Client: My target is a DUF2268 domain-containing protein from Pseudomonadaceae, possibly a single domain of it: MQYLQLDCPQLQRLLLGTLLCMSSLPTSRRAADAVGPFAIPPRLHTLIWDDYLAFQPDLASKVRGLASQHCFLTDPHAELGYNLGYAAAIAWLVYQRQHMLPKAGASLASLARIWEASYPHRGGHAEDFRRAWRSN

My starting design is a 69-residue minibinder: DEDDEEDLEELEIMVEGLYPMLYIVYATALEENEDDDDDDDFSPETIGRIYRKVIRIFLRLWRRLRRRR

The two are predicted to dock like this:
Amino acid sequence: MQYLQLDCPQLQRLLLGTLLCMSSLPTSRRAADAVGPFAIPPRLHTLIWDDYLAFQPDLASKVRGLASQHCFLTDPHAELGYNLGYAAAIAWLVYQRQHMLPKAGASLASLARIWEASYPHRGGHAEDFRRAWRSN
Amino acid sequence: DEDDEEDLEELEIMVEGLYPMLYIVYATALEENEDDDDDDDFSPETIGRIYRKVIRIFLRLWRRLRRRR
């Protein structure tokens, strides 16, 4: 994803696994109000803007540029439901703001541990991430 | 059809979002990775299957969008 300079393969794999895992988790393993295939809670979405992006104007501008002009001002949480590029960027920031980005050469097991420790789920385990990646 | 313009805008947003995700899958497939972990997890066959799963997710989102209309 060159627009945001997310060219690290391990980060790309983490985001893909997050997408697959959160799209396959049962509802009981996701936050009740989570939105979209990345299952991002609206409170966390707001927190990322207010407490992280607010202090990084160049990054905030680039992330805002991924969102539609039509819907973002009226219902920014709705973007998470259908705008995969925007939702992936926010999911990246869930990890980035916690300093939980993968290192070079990260294994699937290492990526799964990062997801388990830092991504919003309810009782999810690293095995859920690995299973989502490996299953048909 | 009064809703066609809104549907096209939302479709354009979904298509624009899909390209970066497909690029990630494609770039991962081109990466030959000699990590200390199982190379089967990042093999071209595995990445191809993940590509198909991403397409299924996109189609599910597209169907949800049409139902809202």

How does it sit on the target?

Consultant: It uses two helices and the loop between them. On helix 1, I13 and M14 meet target Y82, M21 meets target L84, and I24 and V25 lie against target L16. In the loop, D41 forms a salt bridge with target R134, and F42 touches target R13, L108 and W133. On helix 2, I50 rests on target L20 and W133, while R49 and K53 hydrogen-bond to the target backbone around W133. All structures and binding effects here are computed predictions, not experimental measurements.

Client: What does M21->W/R49->Y do?

Consultant: Predicted affinity falls sharply. Tryptophan may be too bulky for M21's place against target L84, and tyrosine is unlikely to reproduce R49's hydrogen bonds to the backbone of target W133, R134 and S135. The variant has no reliable placement, so both explanations are inferences.

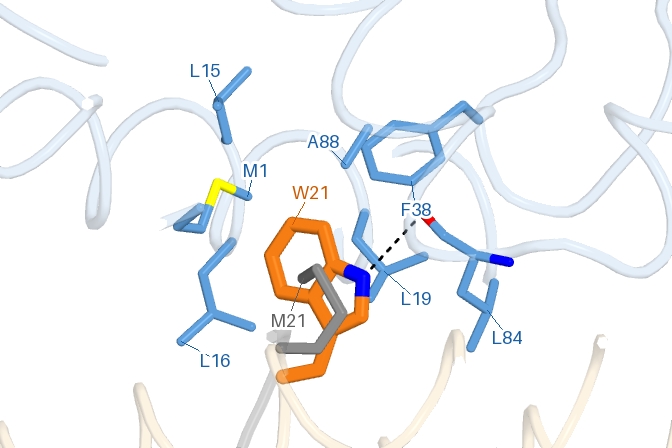
Binder M21->W near target L16, L19 and L84, with the old side chain gray, the new one orange and target residues blue. These views use one predicted model apiece and draw its polar contacts as dashes; a bond that most other predictions lack is treated as absent in the text.

Client: And I47->W/R49->K?

Consultant: This step lowers predicted affinity. On helix 2, I47 only grazes target W133, and tryptophan adds considerable bulk there. Lysine keeps R49's charge but lacks its branched group of hydrogen-bond donors. Either could matter, but the new contacts are uncertain.

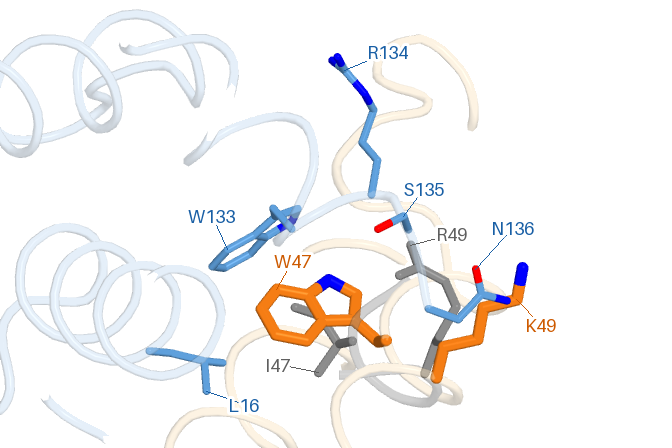
Binder I47->W/R49->K with target L16, W133, R134, S135 and N136.

Client: How about E31->S/K53->N?

Consultant: Predicted affinity falls. Loop residue E31 touches target P9, while K53 lies along target L20 and bonds to the backbone of target A132, W133 and S135. Asparagine is probably too short to do both of K53's jobs, though no dependable pose confirms that.

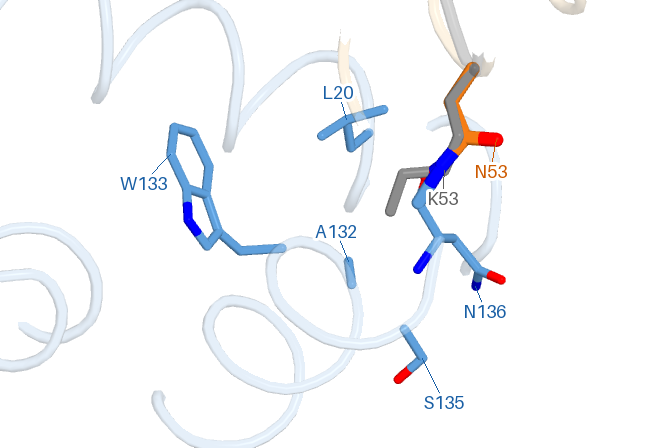
Binder K53->N beside target L20, A132, W133 and S135.

Client: What happens with F42->T/K53->R?

Consultant: There is a large fall in predicted affinity, and the binding mode is unresolved. Threonine removes the ring lying against target R13, L108 and W133. Arginine stays positive but presents a broader tip to the target backbone. Their effects cannot be separated here.

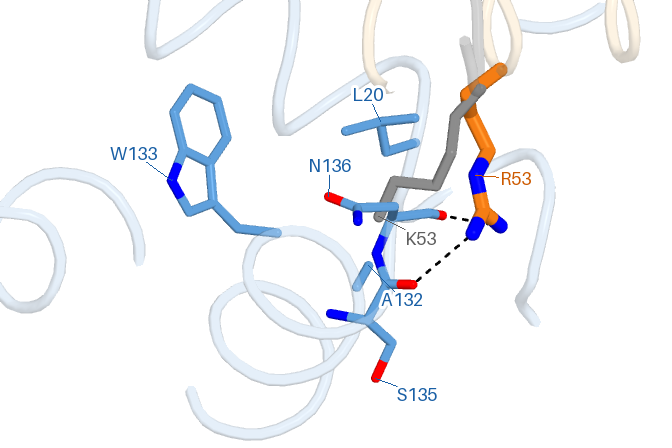
Binder K53->R near target L20, A132, W133 and S135.

Client: What about F42->Y/R49->F?

Consultant: Predicted affinity falls steeply. Tyrosine keeps the ring but adds a hydroxyl that may fit poorly near target L108 and W133. Phenylalanine's side chain cannot make R49's hydrogen bonds at all. Where this variant would sit is unclear.

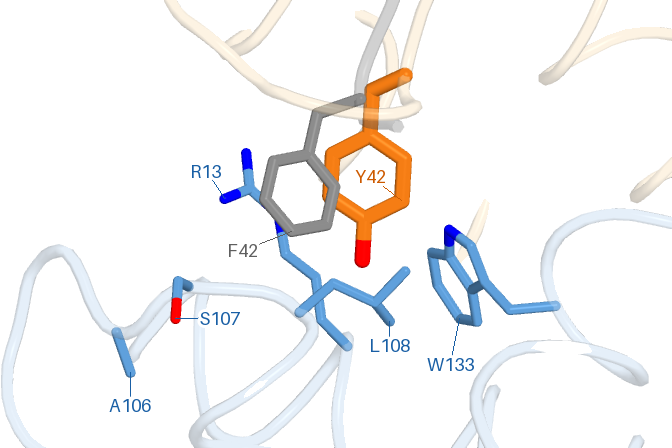
Binder F42->Y among target R13, L108 and W133.

Client: And T46->Q alone?

Consultant: That single edit makes predicted affinity fall a long way. T46, on helix 2, only brushes target W133, so its contacts do not explain the size of the loss. The longer glutamine might crowd the site, but there is no trustworthy pose to check.

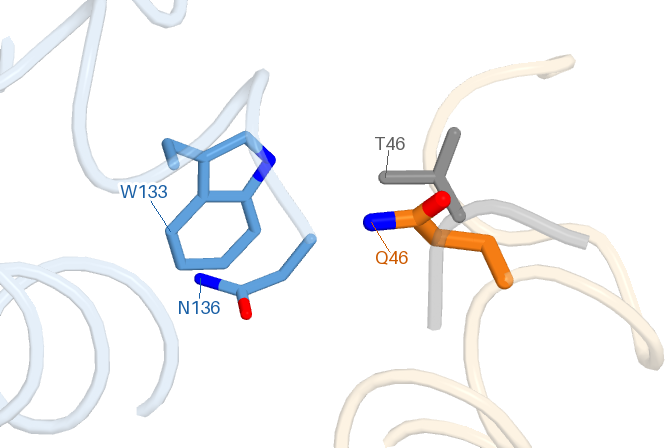
Binder T46->Q beside target W133 and N136.

Client: How does M14->Q/I50->A/R60->E fare?

Consultant: Predicted affinity falls heavily, with no clear placement. Glutamine is more polar than the methionine against target Y82, and alanine removes most of the side chain covering target L20 and W133. R60->E reverses a charge at the edge of target S23. Lost hydrophobic packing is a plausible cause.

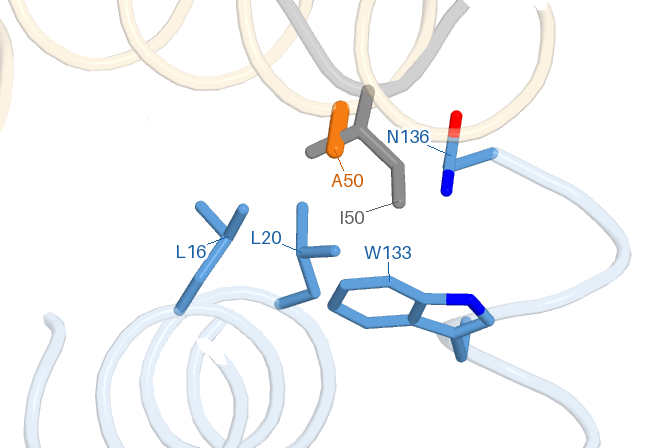
Binder I50->A with target L16, L20 and W133.

Client: What of Y23->F/E31->D/F42->T?

Consultant: It brings a large fall in predicted affinity. Y23, on helix 1, skims target M1 and Q2 and loses its hydroxyl, while E31 is shortened beside target P9. The new contacts are unknown. Both steps containing F42->T fare badly, suggesting that its ring matters, though neither isolates it.

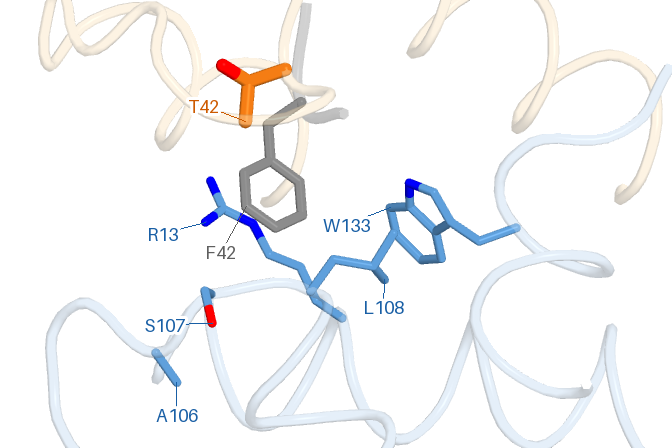
Binder F42->T, laid onto the earlier design's pose, near target R13, L108 and W133.

Client: What does I50->V do?

Consultant: Predicted affinity rises, and this replaces the starting sequence as the working design. Valine is one carbon smaller but still contacts target L20 and W133, and binder M21 gains contact with target L16. The trim may let the helices settle more comfortably while keeping hydrophobic cover that alanine would lose.

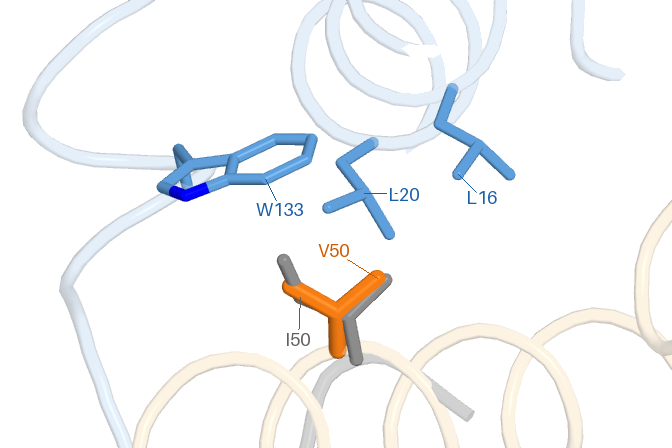
Binder I50->V beside target L16, L20 and W133.

Client: From there, what about E10->I/A27->N/T28->V?

Consultant: Predicted affinity falls, so these helix 1 edits are dropped. I10 lies against target H70 and Y82, where glutamate only grazed Y82. N27 brushes target Q12, and V28 makes fuller contact with target R13. Elsewhere, however, binder M21 leaves target L16, and binder D41 and K53 lose hydrogen bonds to target W133. Those losses may outweigh the local gains.

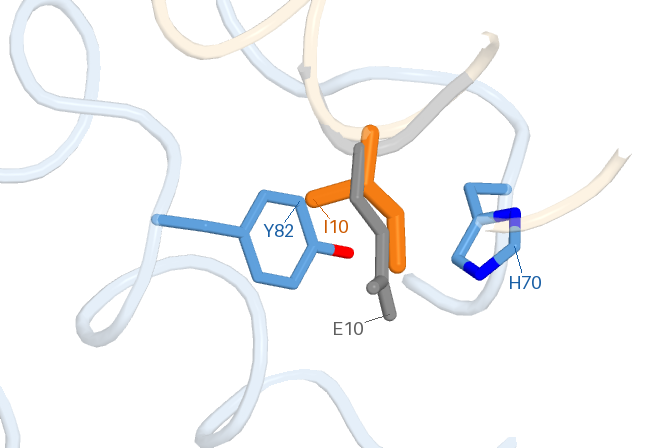
Binder E10->I next to target H70 and Y82.

Client: And T28->V/K53->R?

Consultant: The pair lowers predicted affinity. V28 trades a light touch on target R13 for packing against target Q12. R53 keeps lysine's contacts and adds packing against target S135 and N136, so the contacts do not explain the fall.

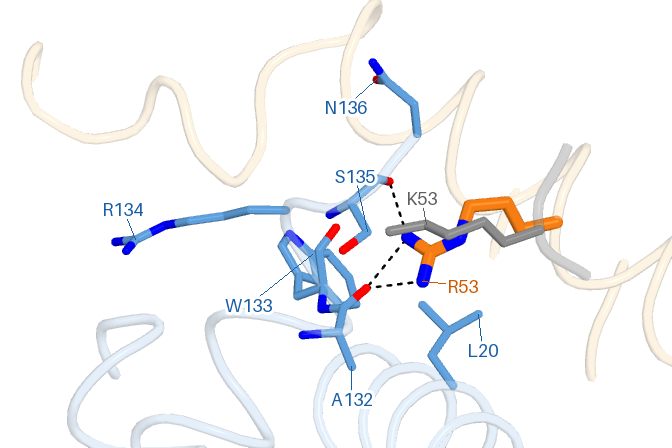
Binder K53->R with target L20, A132, W133, S135 and N136.

Client: What comes of A27->N/E31->H/I47->M?

Consultant: Predicted affinity rises sharply, and all three edits enter the working design. Neither N27 nor H31 makes a steady contact, and M47 rests on target W133, as I47 does in the preceding working design. Binder M21 moves from target L16 to L19, and K53 loses its packing against target L20. Flexible methionine may suit the tryptophan ring better, but the contacts do not account for so large a gain, and no single edit can be credited.

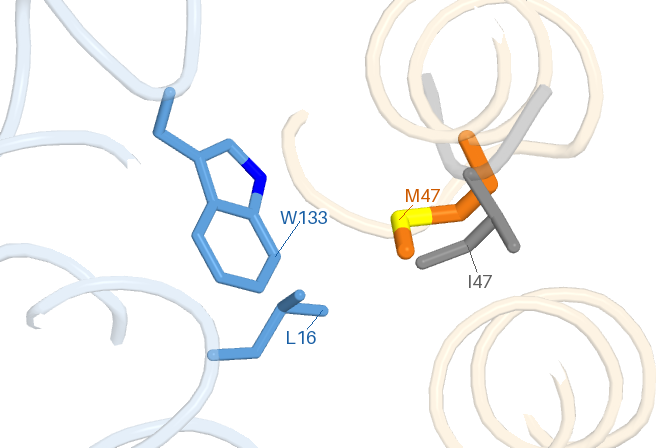
Binder I47->M near target L16 and W133.

Client: How about T28->W/F42->Y/K53->L?

Consultant: Predicted affinity falls far, and no convincing pose emerges. In the working design, T28 hydrogen-bonds to target R13, which F42 also touches, so enlarging both may crowd it. Leucine's side chain also cannot replace K53's hydrogen bonds to the target backbone.

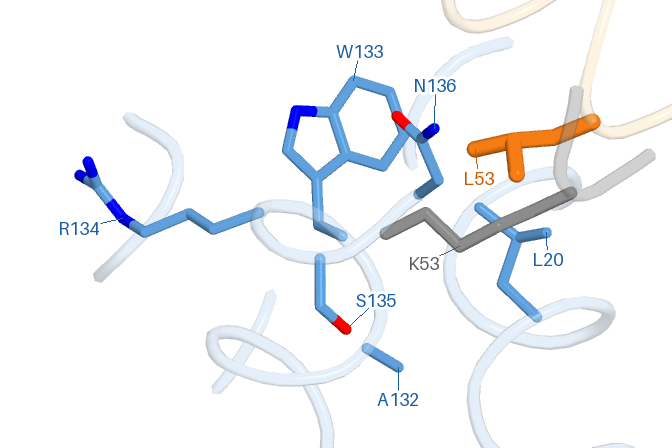
Binder K53->L beside target A132, W133 and S135.

Client: And E9->L?

Consultant: Predicted affinity is essentially unchanged, so the working design keeps E9. This helix 1 glutamate sits at the fringe of target S68 and H70. Leucine makes fuller contact with H70, and binder I13 picks up target S68, but the added packing brings no clear benefit.

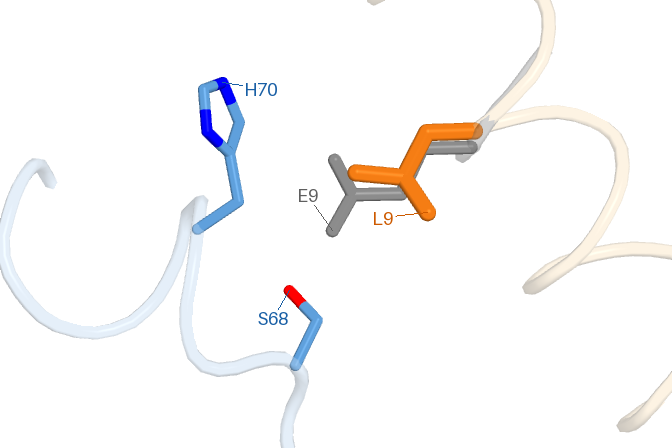
Binder E9->L near target S68 and H70.

Client: What does E10->D/L18->P do?

Consultant: A steep fall in predicted affinity follows. The shorter D10 loses E10's contact with target Y82, and P18 skims target N83 where leucine skimmed L84. The binder shifts: I13 and M14 both leave target Y82, and I13 leaves target N83, although M21 and F42 find new contacts. Proline lacks the backbone NH needed for helical hydrogen bonding and may distort helix 1.

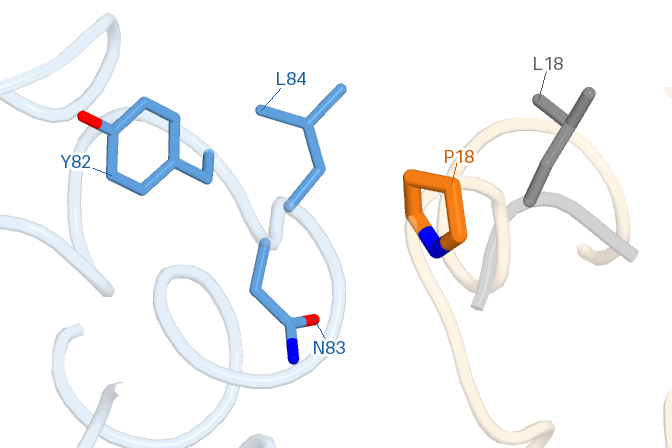
Binder L18->P, with the old binder laid onto the new pose, near target Y82, N83 and L84.

Client: What about M47->L/R49->T/K53->W?

Consultant: Predicted affinity falls greatly, leaving the placement uncertain. Leucine changes the shape facing target W133, and threonine may not reach target N136, R49's current hydrogen-bond partner. Tryptophan replaces K53's slender, charged donor with a bulky ring. Together they probably disrupt helix 2's fit.

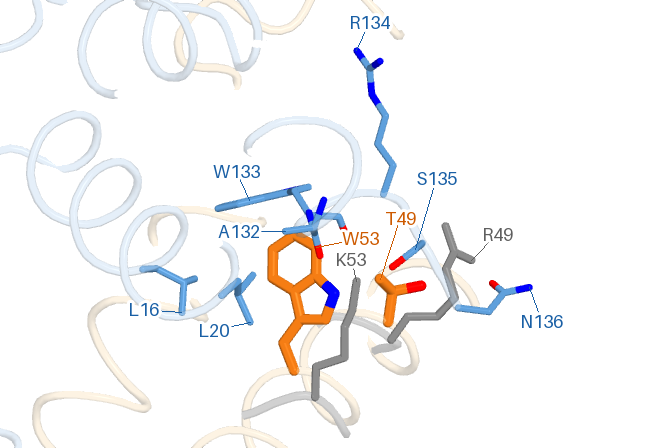
Binder R49->T/K53->W, laid onto the earlier design's pose, near target A132, W133, S135 and N136.

Client: How does E9->D/V54->F/L65->F turn out?

Consultant: Predicted affinity falls. D9 only brushes target C71. On helix 2, V54 lightly touches target L16 and L20, whereas F54 reaches target L19 and L84, and binder M21 loses L19. F65 gives up L65's contact with target Y82. Despite new contacts from binder I13 and G17, the rings may displace useful packing.

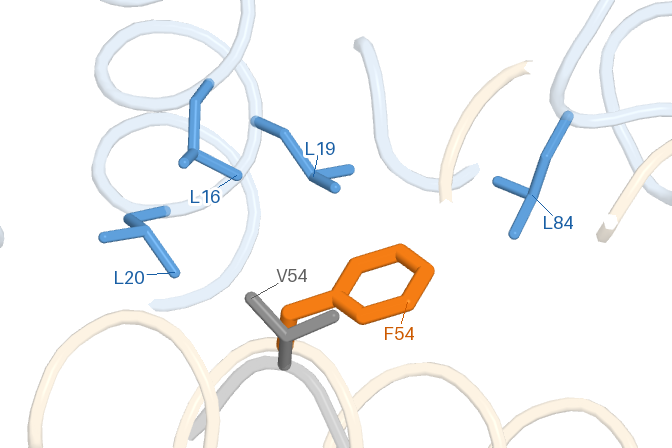
Binder V54->F among target L16, L19, L20 and L84.

Client: And E10->I/I24->M?

Consultant: Predicted affinity rises, and both edits are kept. I10 adds target H70 to the existing Y82 contact, and the longer M24 adds target L15 to Q12 and L16. Binder G17 gains a backbone hydrogen bond with target G85, I13 gains target S68, and M21 moves from target L19 to L84, while V50 loses target L16. Helix 1 may be better seated. Since E10->I also appears in a losing step, any benefit from it may depend on its partners.

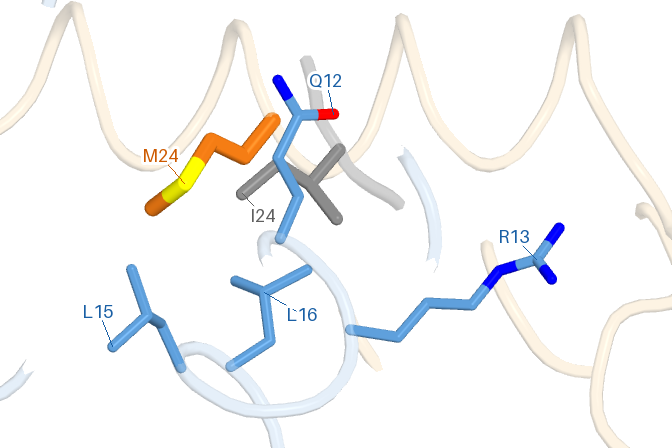
Binder I24->M with target Q12, R13, L15 and L16.

Client: Which design is best overall?

Consultant: The one carrying E10->I/I24->M/A27->N/E31->H/I47->M/I50->V: DEDDEEDLEILEIMVEGLYPMLYMVYNTALHENEDDDDDDDFSPETMGRVYRKVIRIFLRLWRRLRRRR

Its predicted affinity is far above the starting design's, and its interface is modelled with confidence. In this complex, binder N27 hydrogen-bonds to target Q12, and H31 touches target P9 and makes a backbone hydrogen bond to target R13.

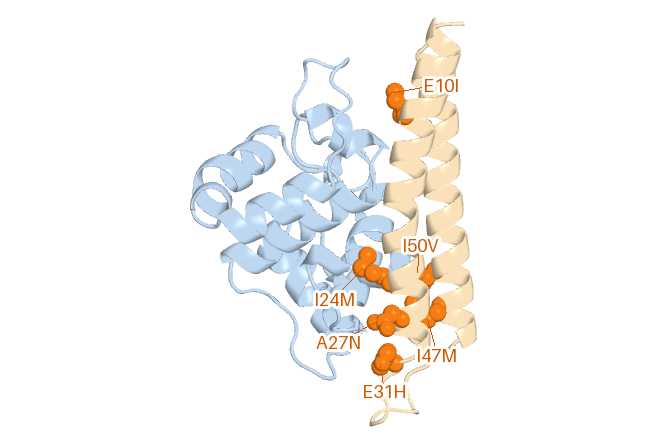
The final complex, with the target pale blue, the binder pale orange and side chains that differ from the start as orange spheres.

Client: So what does this target want from a binder?

Consultant: The predictions favor well-fitted hydrophobic side chains bordered by hydrogen bonds. On helix 1, that means I10, I13 and M14 around target Y82, M21 against target L84, and M24 and V25 over target L16, with G17 close to the target backbone and polar N27 and T28 by target Q12 and R13.

Around target W133, they favor aromatic F42, flexible M47 and compact V50, with acidic D41 paired to target R134. K53 supplies hydrogen bonds to the target backbone, and R49 lies against target N136. Farther along helix 2, I57 and L61 cover target L19 and L84.

They disfavor glutamine at binder position 46. Combined edits also argue, less directly, against replacing F42, R49 or K53, putting proline in helix 1, or adding large rings at positions 21, 28, 47 and 54. Extra contact alone does not reliably raise predicted affinity, and the one gain traceable to a single edit comes from making a side chain slightly smaller.